User: The target is a DUF2190 family protein, and the binder is a nanobody. Residues are numbered sequentially along each chain.
Target sequence: MSDSNTIVSMIAGGAITEFALVKINGAGKVEVATLATADSTFGVAQRAASAGEAVDVVIHGVTRVISGAALTLATTPILAVTTAGKVQACQVADTTFFPVARALPNVNQLTTADGDQMKVFFFGPVSRAS
Starting nanobody, the first baseline: QVQLQESGGGLVQAGGSLRLSCAASGNTSSISYMGWYRQAPGKEREFVAAIDKDGTPDYADSVKGRFTISRDNAKNTVYLQMNSLKPEDTAVYYCASSPPGYWGQGTQVTVSS

Co-folded model of the target and the binder:
């Protein structure tokens, strides 16, 4: 197995979609990350979960995420969180958005549509200097 | 390409209300969310609210319970109803959409005490 990642087990604080980006809530549980919490994305849930269930979360390394946009992966190397725990292109010059992952395109996937799974290296979030 | 046109900013007394509008044009079928960021003088731009194409809203903690975002899909327009305004809400409010990189021109909201 060549997947280089770090996985932690967390408790879901609400409904989690498979491969959603997640944050930690005030009770120490994971919830789907959103634009409001872009600077504190914790990791990527490895399965769907209901509140109270254990869920494995990748906090660093290779995983899948859900695209929230039509992307051309060759020109979209860096990703940020968007709505519903999905990813969008990260405007790296714009300090409003927080990088969380790099795209890992391959010959079988050069583009995505909204809702597609895609392979990434999750590293986020990264501090932005103003 | 997407173009965003904001309106509805202005001067209001603390405790008052304003309603911002943002109309999108161009390749609007590619939009998965629309929303609002704001920037006060000397501060970084911060998230305020967004609504995705399914109508699910998201709010910054600082505005929950006071601001309401809504979307008219037929008009490709989002609205931000801002109630119980405070002086710390004073900022230029920017409309934003997916894909990222499309910003409105900004509309000034000033809340006097």
């Amino acid at each position: 197995m060549s997947d280089s990642n770090t996985i932690v087990s967390m408790i879901a604080g609400g409904a989690i979609t498979e491969f959603a980006l997640v944050k930690i809530n005030g009770a120490g549980k994971v919830e789907v990350a959103t634009l409001a919490t872009a600077d504190s994305t914790f990791g990527v849930a490895q399965r769907a979960a209901s509140a109270g269930e254990a869920v494995d979360v990748v906090i660093h390394g290779v995983t899948r995420v859900i695209s929230g946009a039509a992307l051309t992966l060759a020109t979209t190397p860096i990703l940020a969180v968007t709505t519903a725990g999905k990813v969008q292109a990260c405007q790296v010059a714009d300090t409003t958005f927080f990088p969380v992952a790099r795209a890992l395109p391959n010959v079988n996937q050069l583009t995505t549509a909204d809702g597609d799974q895609m392979k990434v290296f999750f590293f986020g979030p990264v501090s932005r200097a103003s | 390409q997407v173009q965003l046109q904001e309106s509805g900013g202005g001067l209001v007394q603390a405790g008052g209300s304003l309603r911002l509008s943002c109309a999108a044009s161009g390749n609007t079928s590619s939009i998965s969310y629309m929303g609002w960021y704001r920037q006060a003088p000397g501060k970084e731009r911060e998230f305020v609210a967004a609504i995705d194409k399914d109508g699910t809203p998201d709010y910054a903690d600082s505005v929950k319970g006071r601001f309401t975002i809504s979307r008219d899909n037929a008009k490709n327009t989002v609205y931000l109803q801002m109630n119980s305004l405070k002086p710390e809400d004073t900022a230029v409010y920017y409309c934003a959409s997916s894909p990222p990189g499309y910003w409105g021109q900004g509309t000034q909201v000033t809340v006097s005490s």
All binding discussed here is a structure prediction model's estimate; no assay has measured any of it. The first design puts glutamate in place of Gly101, in CDR3. How does it compare with the baseline?

Reply: Predicted binding is greatly reduced, so the baseline stays. Gly101 has no side chain to offer and only grazes the target's Gln91. With Glu101 the model can't place the residue reliably, so its new contacts can't be read. One likely problem is charge: the target's Asp94 lies nearby, and two negative groups repel each other.

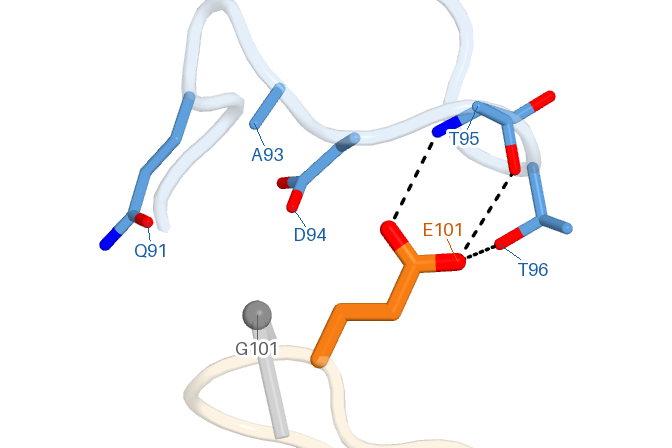
Glutamate in place of Gly101 on the binder, with the old residue in gray, the new one in orange and target residues Gln91, Ala93, Asp94, Thr95 and Thr96 in blue. In every panel, a dashed line is a polar contact in that particular model; the text counts only contacts that most of the models share.

User: Next, glutamine in place of Tyr33, in CDR1. What does that do?

Reply: Predicted binding is reduced, and the change is dropped. Tyr33 packs against the target's Leu35 and Thr83 and hydrogen-bonds to Gln88. Gln33 instead forms hydrogen bonds with Thr82 and Thr83 and packs on Thr82, while the binder's Asp52 loses its packing on Thr83. Glutamine is well supplied with polar contacts, but it has no aromatic ring to cover Leu35, which probably explains the loss.

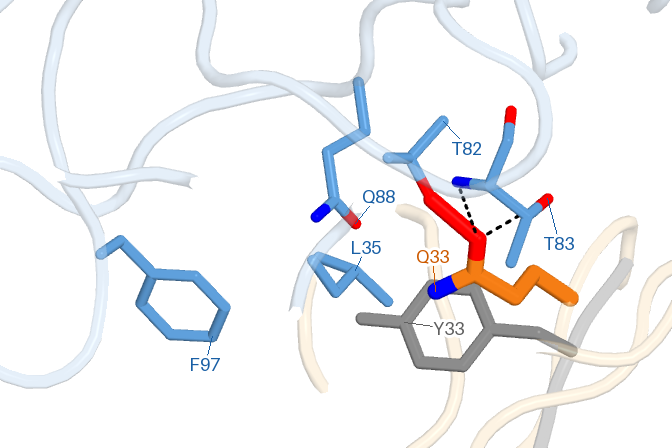
Glutamine in place of Tyr33 on the binder, near target residues Leu35, Thr82, Thr83, Gln88 and Phe97.

User: Back to position 101, this time with arginine in place of Gly101. How does this design do?

Reply: Predicted binding is improved, and Arg101 joins the baseline. Where glycine only grazes Gln91, Arg101 makes a hydrogen bond to it through its backbone, forms another with Thr96 and packs on Phe97. Ser98 also gains a hydrogen bond to Gln88. There is a cost: Pro100 gives up its packing on Gln88, Gln91 and Phe97. A long, positively charged side chain probably suits this spot because it can reach further and sits comfortably near Asp94.

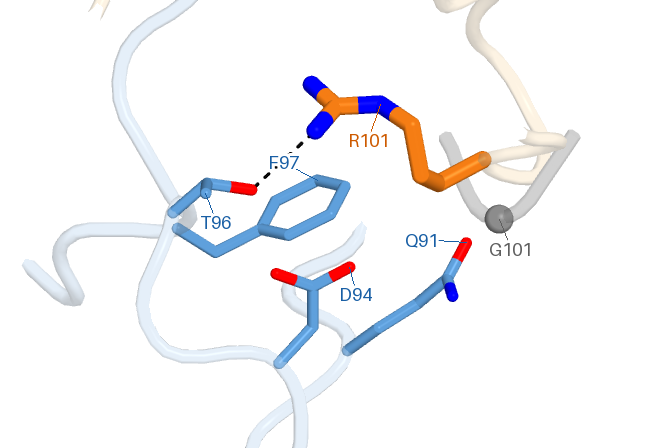
Arginine in place of Gly101 on the binder, near target residues Gln91, Asp94, Thr96 and Phe97.

User: Does position 101 need all of that side chain? The next design has serine in place of Arg101.

Reply: Computed binding goes down by a large margin, so Arg101 stays. Ser101 still packs on Phe97 but loses the hydrogen bonds to Gln91 and Thr96. Further off, Glu44 loses its hydrogen bond to Ser130, Arg45 its packing on Thr96, and Ser98 its hydrogen bond to Gln88. Pro99 gains packing on Gln88 and Ala89, which doesn't make up for this. Serine is small and uncharged, so it probably can't replace arginine's reach.

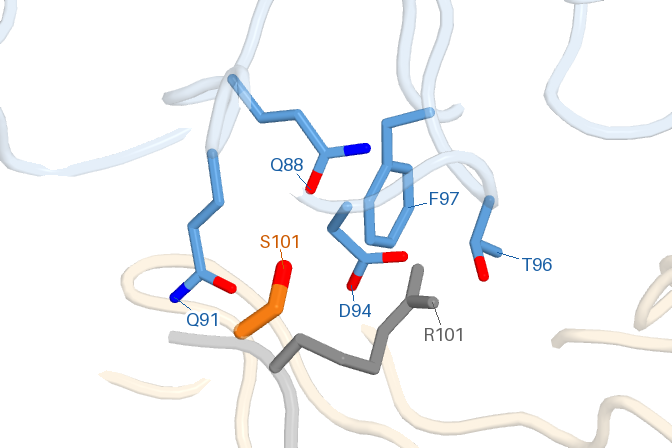
Serine in place of Arg101 on the binder, near target residues Gln88, Gln91, Asp94, Thr96 and Phe97.

User: Now threonine in place of Tyr33. It keeps a hydroxyl group but has no ring.

Reply: Predicted binding is greatly reduced, and the baseline keeps Tyr33. In this baseline the tyrosine packs on Leu35, Thr83 and Gln88 and hydrogen-bonds to Gln88. Thr33 makes only faint contact with Leu35 and Thr82, and Asp52 again loses its packing on Thr83. The hydroxyl alone is evidently not enough, and threonine is probably just too small to fill the space.

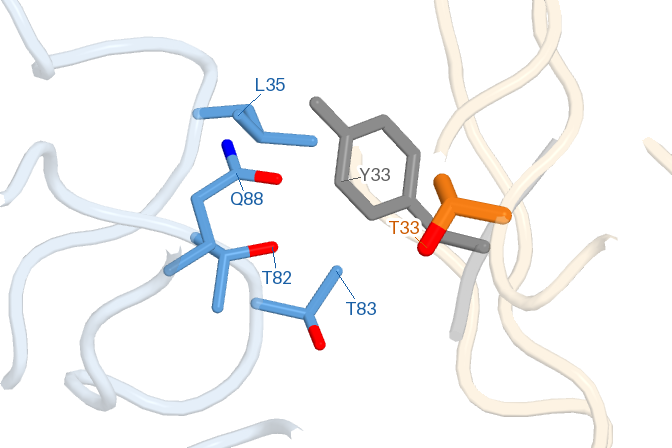
Threonine in place of Tyr33 on the binder, near target residues Leu35, Thr82, Thr83 and Gln88.

User: What about the neighboring CDR1 residue, with glutamate in place of Ser32?

Reply: Predicted binding is essentially unchanged, so the change isn't carried forward. In the starting design, Ser32 hydrogen-bonds to the backbone of the target's Gly68. Glu32 packs on Ala69 instead, but its negative charge ends up close to that of Asp114. The new packing and the unfavorable charge may roughly cancel out.

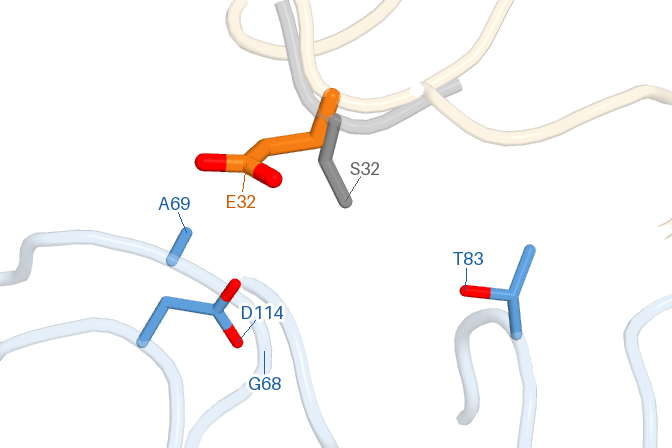
Glutamate in place of Ser32 on the binder, near target residues Gly68, Ala69, Thr83 and Asp114.

User: Returning to CDR3, the next design has alanine in place of Pro99.

Reply: Computed binding goes up, and Ala99 enters the baseline alongside Arg101. Pro99 packs on Ala69. Ala99 packs on Gln88, Ala89 and Phe97 instead, and its backbone hydrogen-bonds to Gln88, while Ser98 loses its own bond to that residue. Proline has no backbone N-H to donate and alanine does, which may be part of the gain, along with alanine's small size.

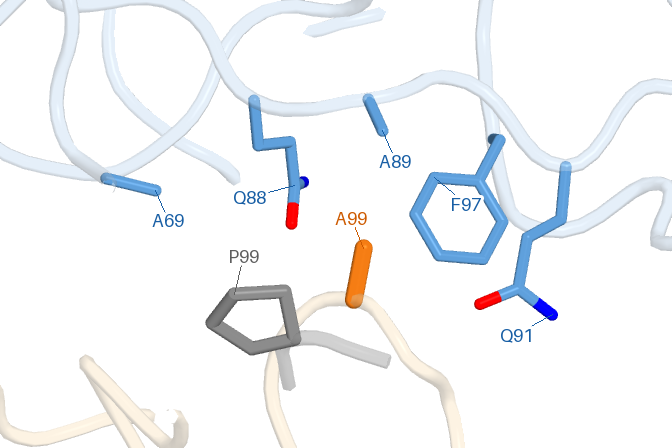
Alanine in place of Pro99 on the binder, near target residues Ala69, Gln88, Ala89, Gln91 and Phe97.

User: Now three changes together: isoleucine in place of Ser30 and of Ser32, both in CDR1, and leucine in place of Pro57, in CDR2.

Reply: Predicted binding is improved, and all three are carried forward. Only position 32 shows a direct difference: Ser32 lightly touches Gly68 and Thr82, whereas Ile32 packs on Ala69, a plausible match of one greasy side chain with another. Positions 30 and 57 have no steady contact with the target before or after. Elsewhere, Thr56 gains packing on Ala84, Asp54 comes close to the like-charged Asp114, and Asp58 loses hydrogen bonds to Thr34 and to the backbone of Ala36. Because the changes come as a set, none can be credited alone.

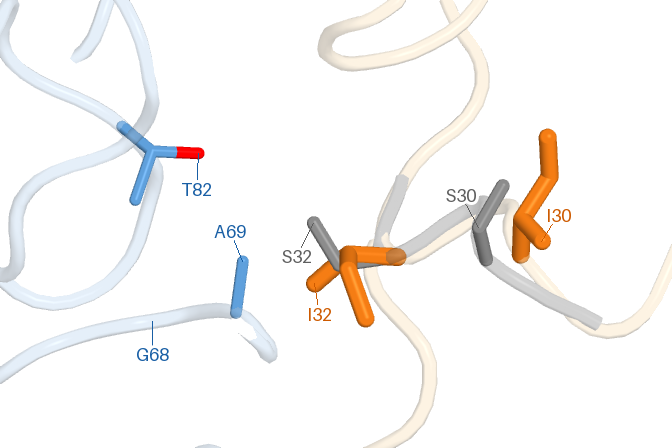
Isoleucine in place of Ser32 and Ser30 on the binder, near target residues Gly68, Ala69 and Thr82.

User: Another set of three: serine in place of Ile32, tyrosine in place of Asp54 in CDR2, and aspartate in place of Ala99.

Reply: Predicted binding is reduced, and the baseline stands. Some contacts look attractive: Tyr54 packs on Asp114 and hydrogen-bonds to it, where Asp54 only sets one negative charge near another, and Arg101 gains a salt bridge with Asp94. Against that, Ser32 swaps the packing on Ala69 for a hydrogen bond to the backbone of Gly68. Asp99 packs on Ala69 but loses alanine's backbone bond to Gln88 and its packing on Ala89 and Phe97. Those losses may outweigh the gains, though the set doesn't show which change does the harm.

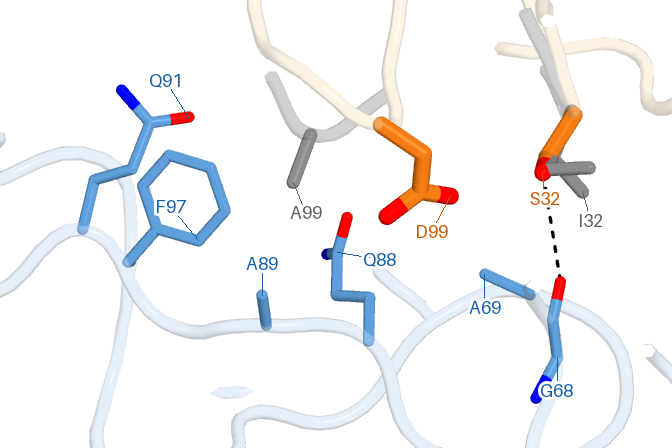
Aspartate in place of Ala99 and serine in place of Ile32 on the binder, near target residues Gly68, Ala69, Gln88, Ala89, Gln91 and Phe97.

User: The next design has isoleucine in place of Ala50, at the start of CDR2. Does a larger greasy side chain help there?

Reply: Computed binding goes down by a large margin, so Ala50 is kept. Ile50 does pack on Leu35, which Ala50 hardly reaches. But Tyr33 loses its own packing on Leu35 and its hydrogen bond to Gln88, turning to Thr82 and the backbone of Gly68 instead. Glu44 also loses its bond to Ser130, while Asp58 gains one to Thr34. The extra bulk probably crowds out Tyr33.

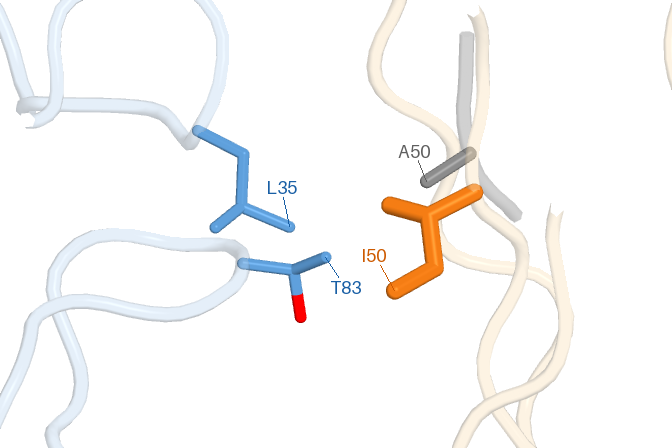
Isoleucine in place of Ala50 on the binder, near target residues Leu35 and Thr83.

User: Position 33 again, with leucine in place of Tyr33.

Reply: Predicted binding is greatly reduced, and Tyr33 remains. Leu33 has only weak contact with Leu35, Thr82 and Gln88, and the hydrogen bond to Gln88 is gone. Ala99 loses its backbone bond to Gln88 and its packing on Ala89, and Thr56 its packing on Ala84. New contacts from Lys53 to Asp114 and from Ser98 to Gln88 don't compensate. Leucine is greasy but has neither ring nor hydroxyl, so it probably can't do both of tyrosine's jobs.

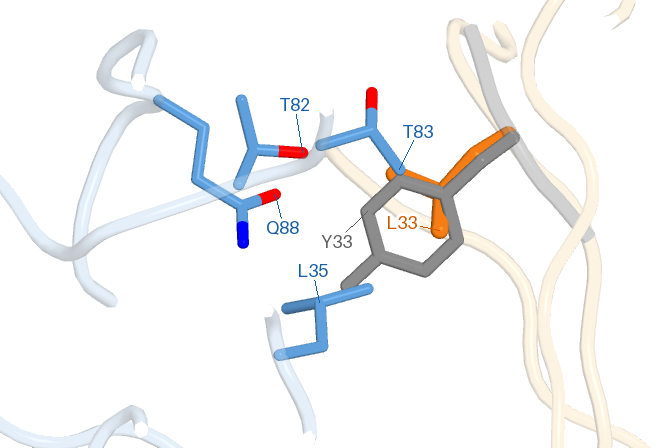
Leucine in place of Tyr33 on the binder, near target residues Leu35, Thr82, Thr83 and Gln88.

User: And valine in place of Tyr59, in CDR2?

Reply: Predicted binding stays about the same, so the baseline is left as it is. Both Tyr59 and Val59 come only lightly into contact with Ala36. With so little interaction to lose, the side chain here probably matters little to the interface.

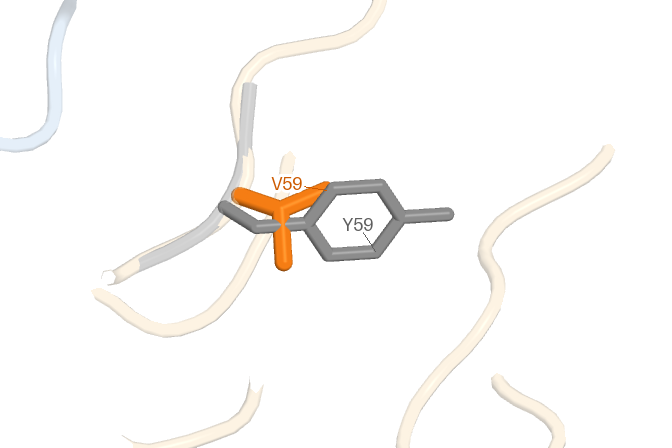
Valine in place of Tyr59 on the binder, with no target residue close enough to be drawn.

User: Serine in place of Arg101 comes up again, now with Ala99 and the CDR1 and CDR2 changes in the baseline. Is the outcome different?

Reply: No, predicted binding is again greatly reduced, and Arg101 stays. Ser101 only skims Gln91 and Phe97, without arginine's hydrogen bonds to Gln91 and Thr96. Ala99 loses its packing on Phe97, Thr56 on Ala84 and Asp58 on Leu35. Ile32 gains packing on Gly68 and Asp114, and Tyr37 on Phe97, but not enough to compensate. As before, serine is probably too short for this position.

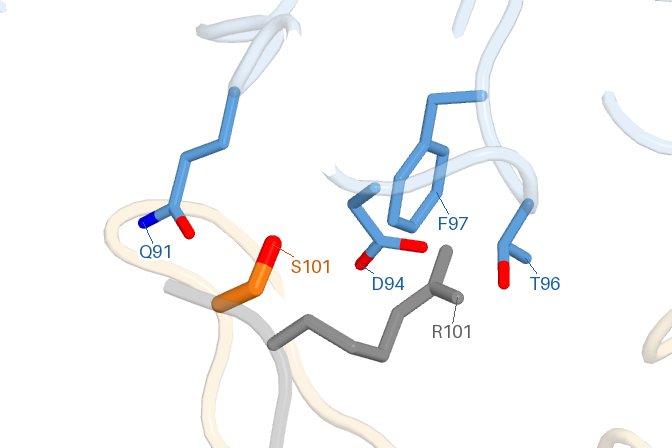
Serine in place of Arg101 on the binder in the later baseline, near target residues Gln91, Asp94, Thr96 and Phe97.

User: Next door in CDR3, the following design has leucine in place of Pro100.

Reply: Computed binding drops sharply, and Pro100 is retained. The residue itself explains little, since proline and leucine both touch Gln91 only lightly. The losses are elsewhere: Tyr33 and the backbone of Ala99 each lose a hydrogen bond to Gln88, and Thr56 loses its packing on Ala84. Ser98 gains a bond to Gln88. Leucine is more flexible than proline, so the loop may no longer hold its neighbors in place.

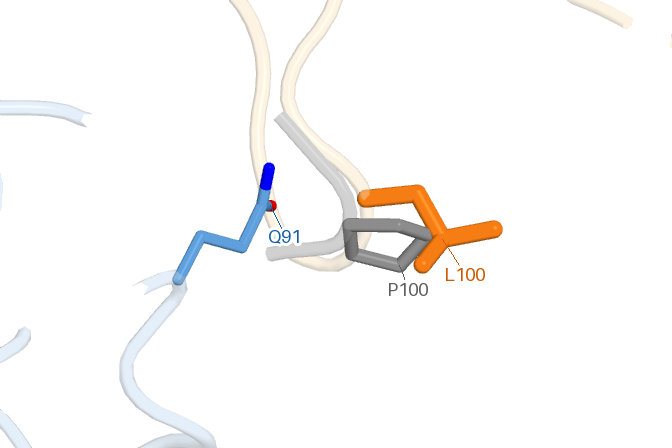
Leucine in place of Pro100 on the binder, near target residue Gln91.

User: Three changes at once: leucine in place of Tyr33, threonine in place of Asp58 in CDR2, and methionine in place of Pro100.

Reply: Predicted binding is greatly reduced, and none of the three is kept. The baseline's Tyr33 has its usual contacts with Leu35, Thr83 and Gln88, and Asp58 packs on Thr34 and Leu35 and hydrogen-bonds to the backbone of Leu35. The model finds no dependable arrangement for the new design, so its contacts can't be compared. Losing Tyr33 probably contributes, as leucine fares badly there on its own, but the shares of the other two remain unknown.

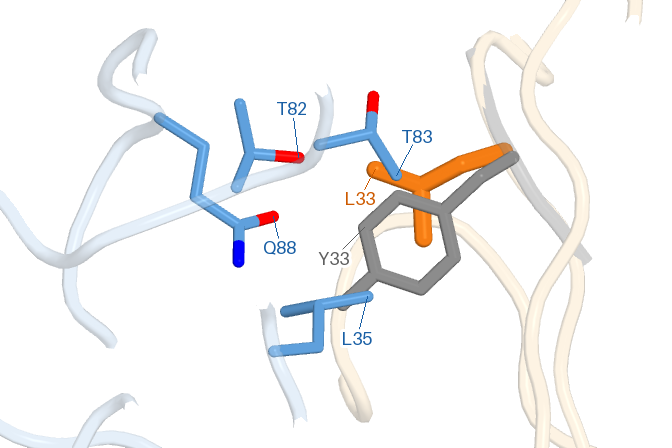
Leucine in place of Tyr33 on the binder, laid onto the earlier design's pose near target residues Leu35, Thr82, Thr83 and Gln88.

User: One more set: lysine in place of Tyr33, glycine in place of Asp54, and leucine in place of Pro100.

Reply: Predicted binding is greatly reduced here too, and the baseline holds. Glycine removes the negative charge that Asp54 places near Asp114, yet any relief is not enough to rescue the design. Again the model gives no trustworthy pose to read. Lysine has no ring to replace tyrosine's, and leucine at position 100 is harmful by itself, so both probably play a part.

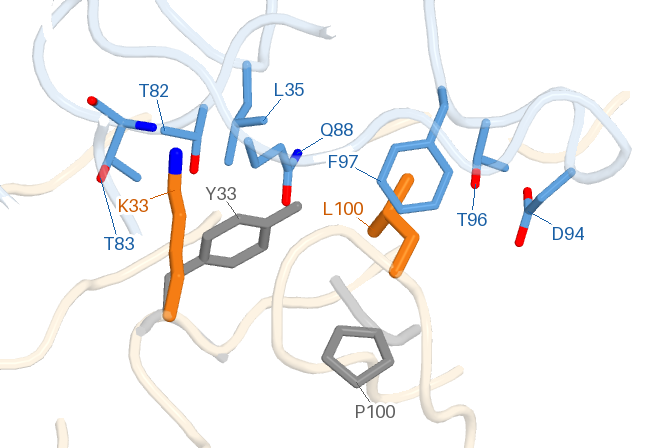
Lysine in place of Tyr33 and leucine in place of Pro100 on the binder, laid onto the earlier design's pose near target residues Leu35, Thr82, Thr83, Gln88, Asp94, Thr96 and Phe97.

User: Which design is best at the end?

Reply: It is the baseline carrying Ile30, Ile32, Leu57, Ala99 and Arg101, and its predicted binding is greatly improved over the starting nanobody.
Final nanobody: QVQLQESGGGLVQAGGSLRLSCAASGNTSIIIYMGWYRQAPGKEREFVAAIDKDGTLDYADSVKGRFTISRDNAKNTVYLQMNSLKPEDTAVYYCASSAPRYWGQGTQVTVSS

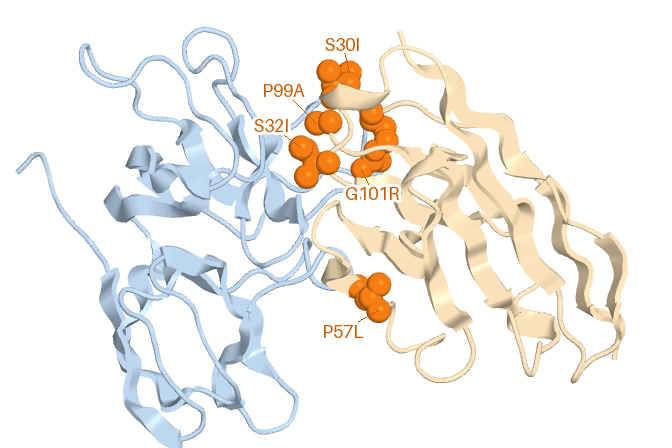
The whole final complex, with the target in pale blue, the binder in pale orange and the side chains that differ from the start as orange spheres.

User: So what does this target want from a binder?

Reply: The predictions favor tyrosine at position 33, where a ring packs on Leu35 and Thr83 and a hydrogen bond reaches Gln88. Glutamine, threonine and leucine each do worse there alone. At position 101 they favor a long, positive side chain that reaches Thr96 and Phe97 near Asp94; glutamate and serine are best avoided.

Beside it, small Ala99 is preferred to proline, and its backbone bonds to Gln88. Aspartate there looks doubtful, though it was only tried in a set. Pro100 is worth keeping despite its slight contact, and Ala50 should stay small so that Tyr33 has room.

A greasy residue at position 32 looks promising against Ala69, but isoleucine's effect was never isolated, nor were those of Ile30 and Leu57. Position 59 appears tolerant of change. Asp58 and the framework residues Tyr37, Glu44, Arg45, Phe47 and Trp103 also contact the target in the final model. Keeping them is the cautious choice, since Asp58 was changed only within a set and the framework residues not at all.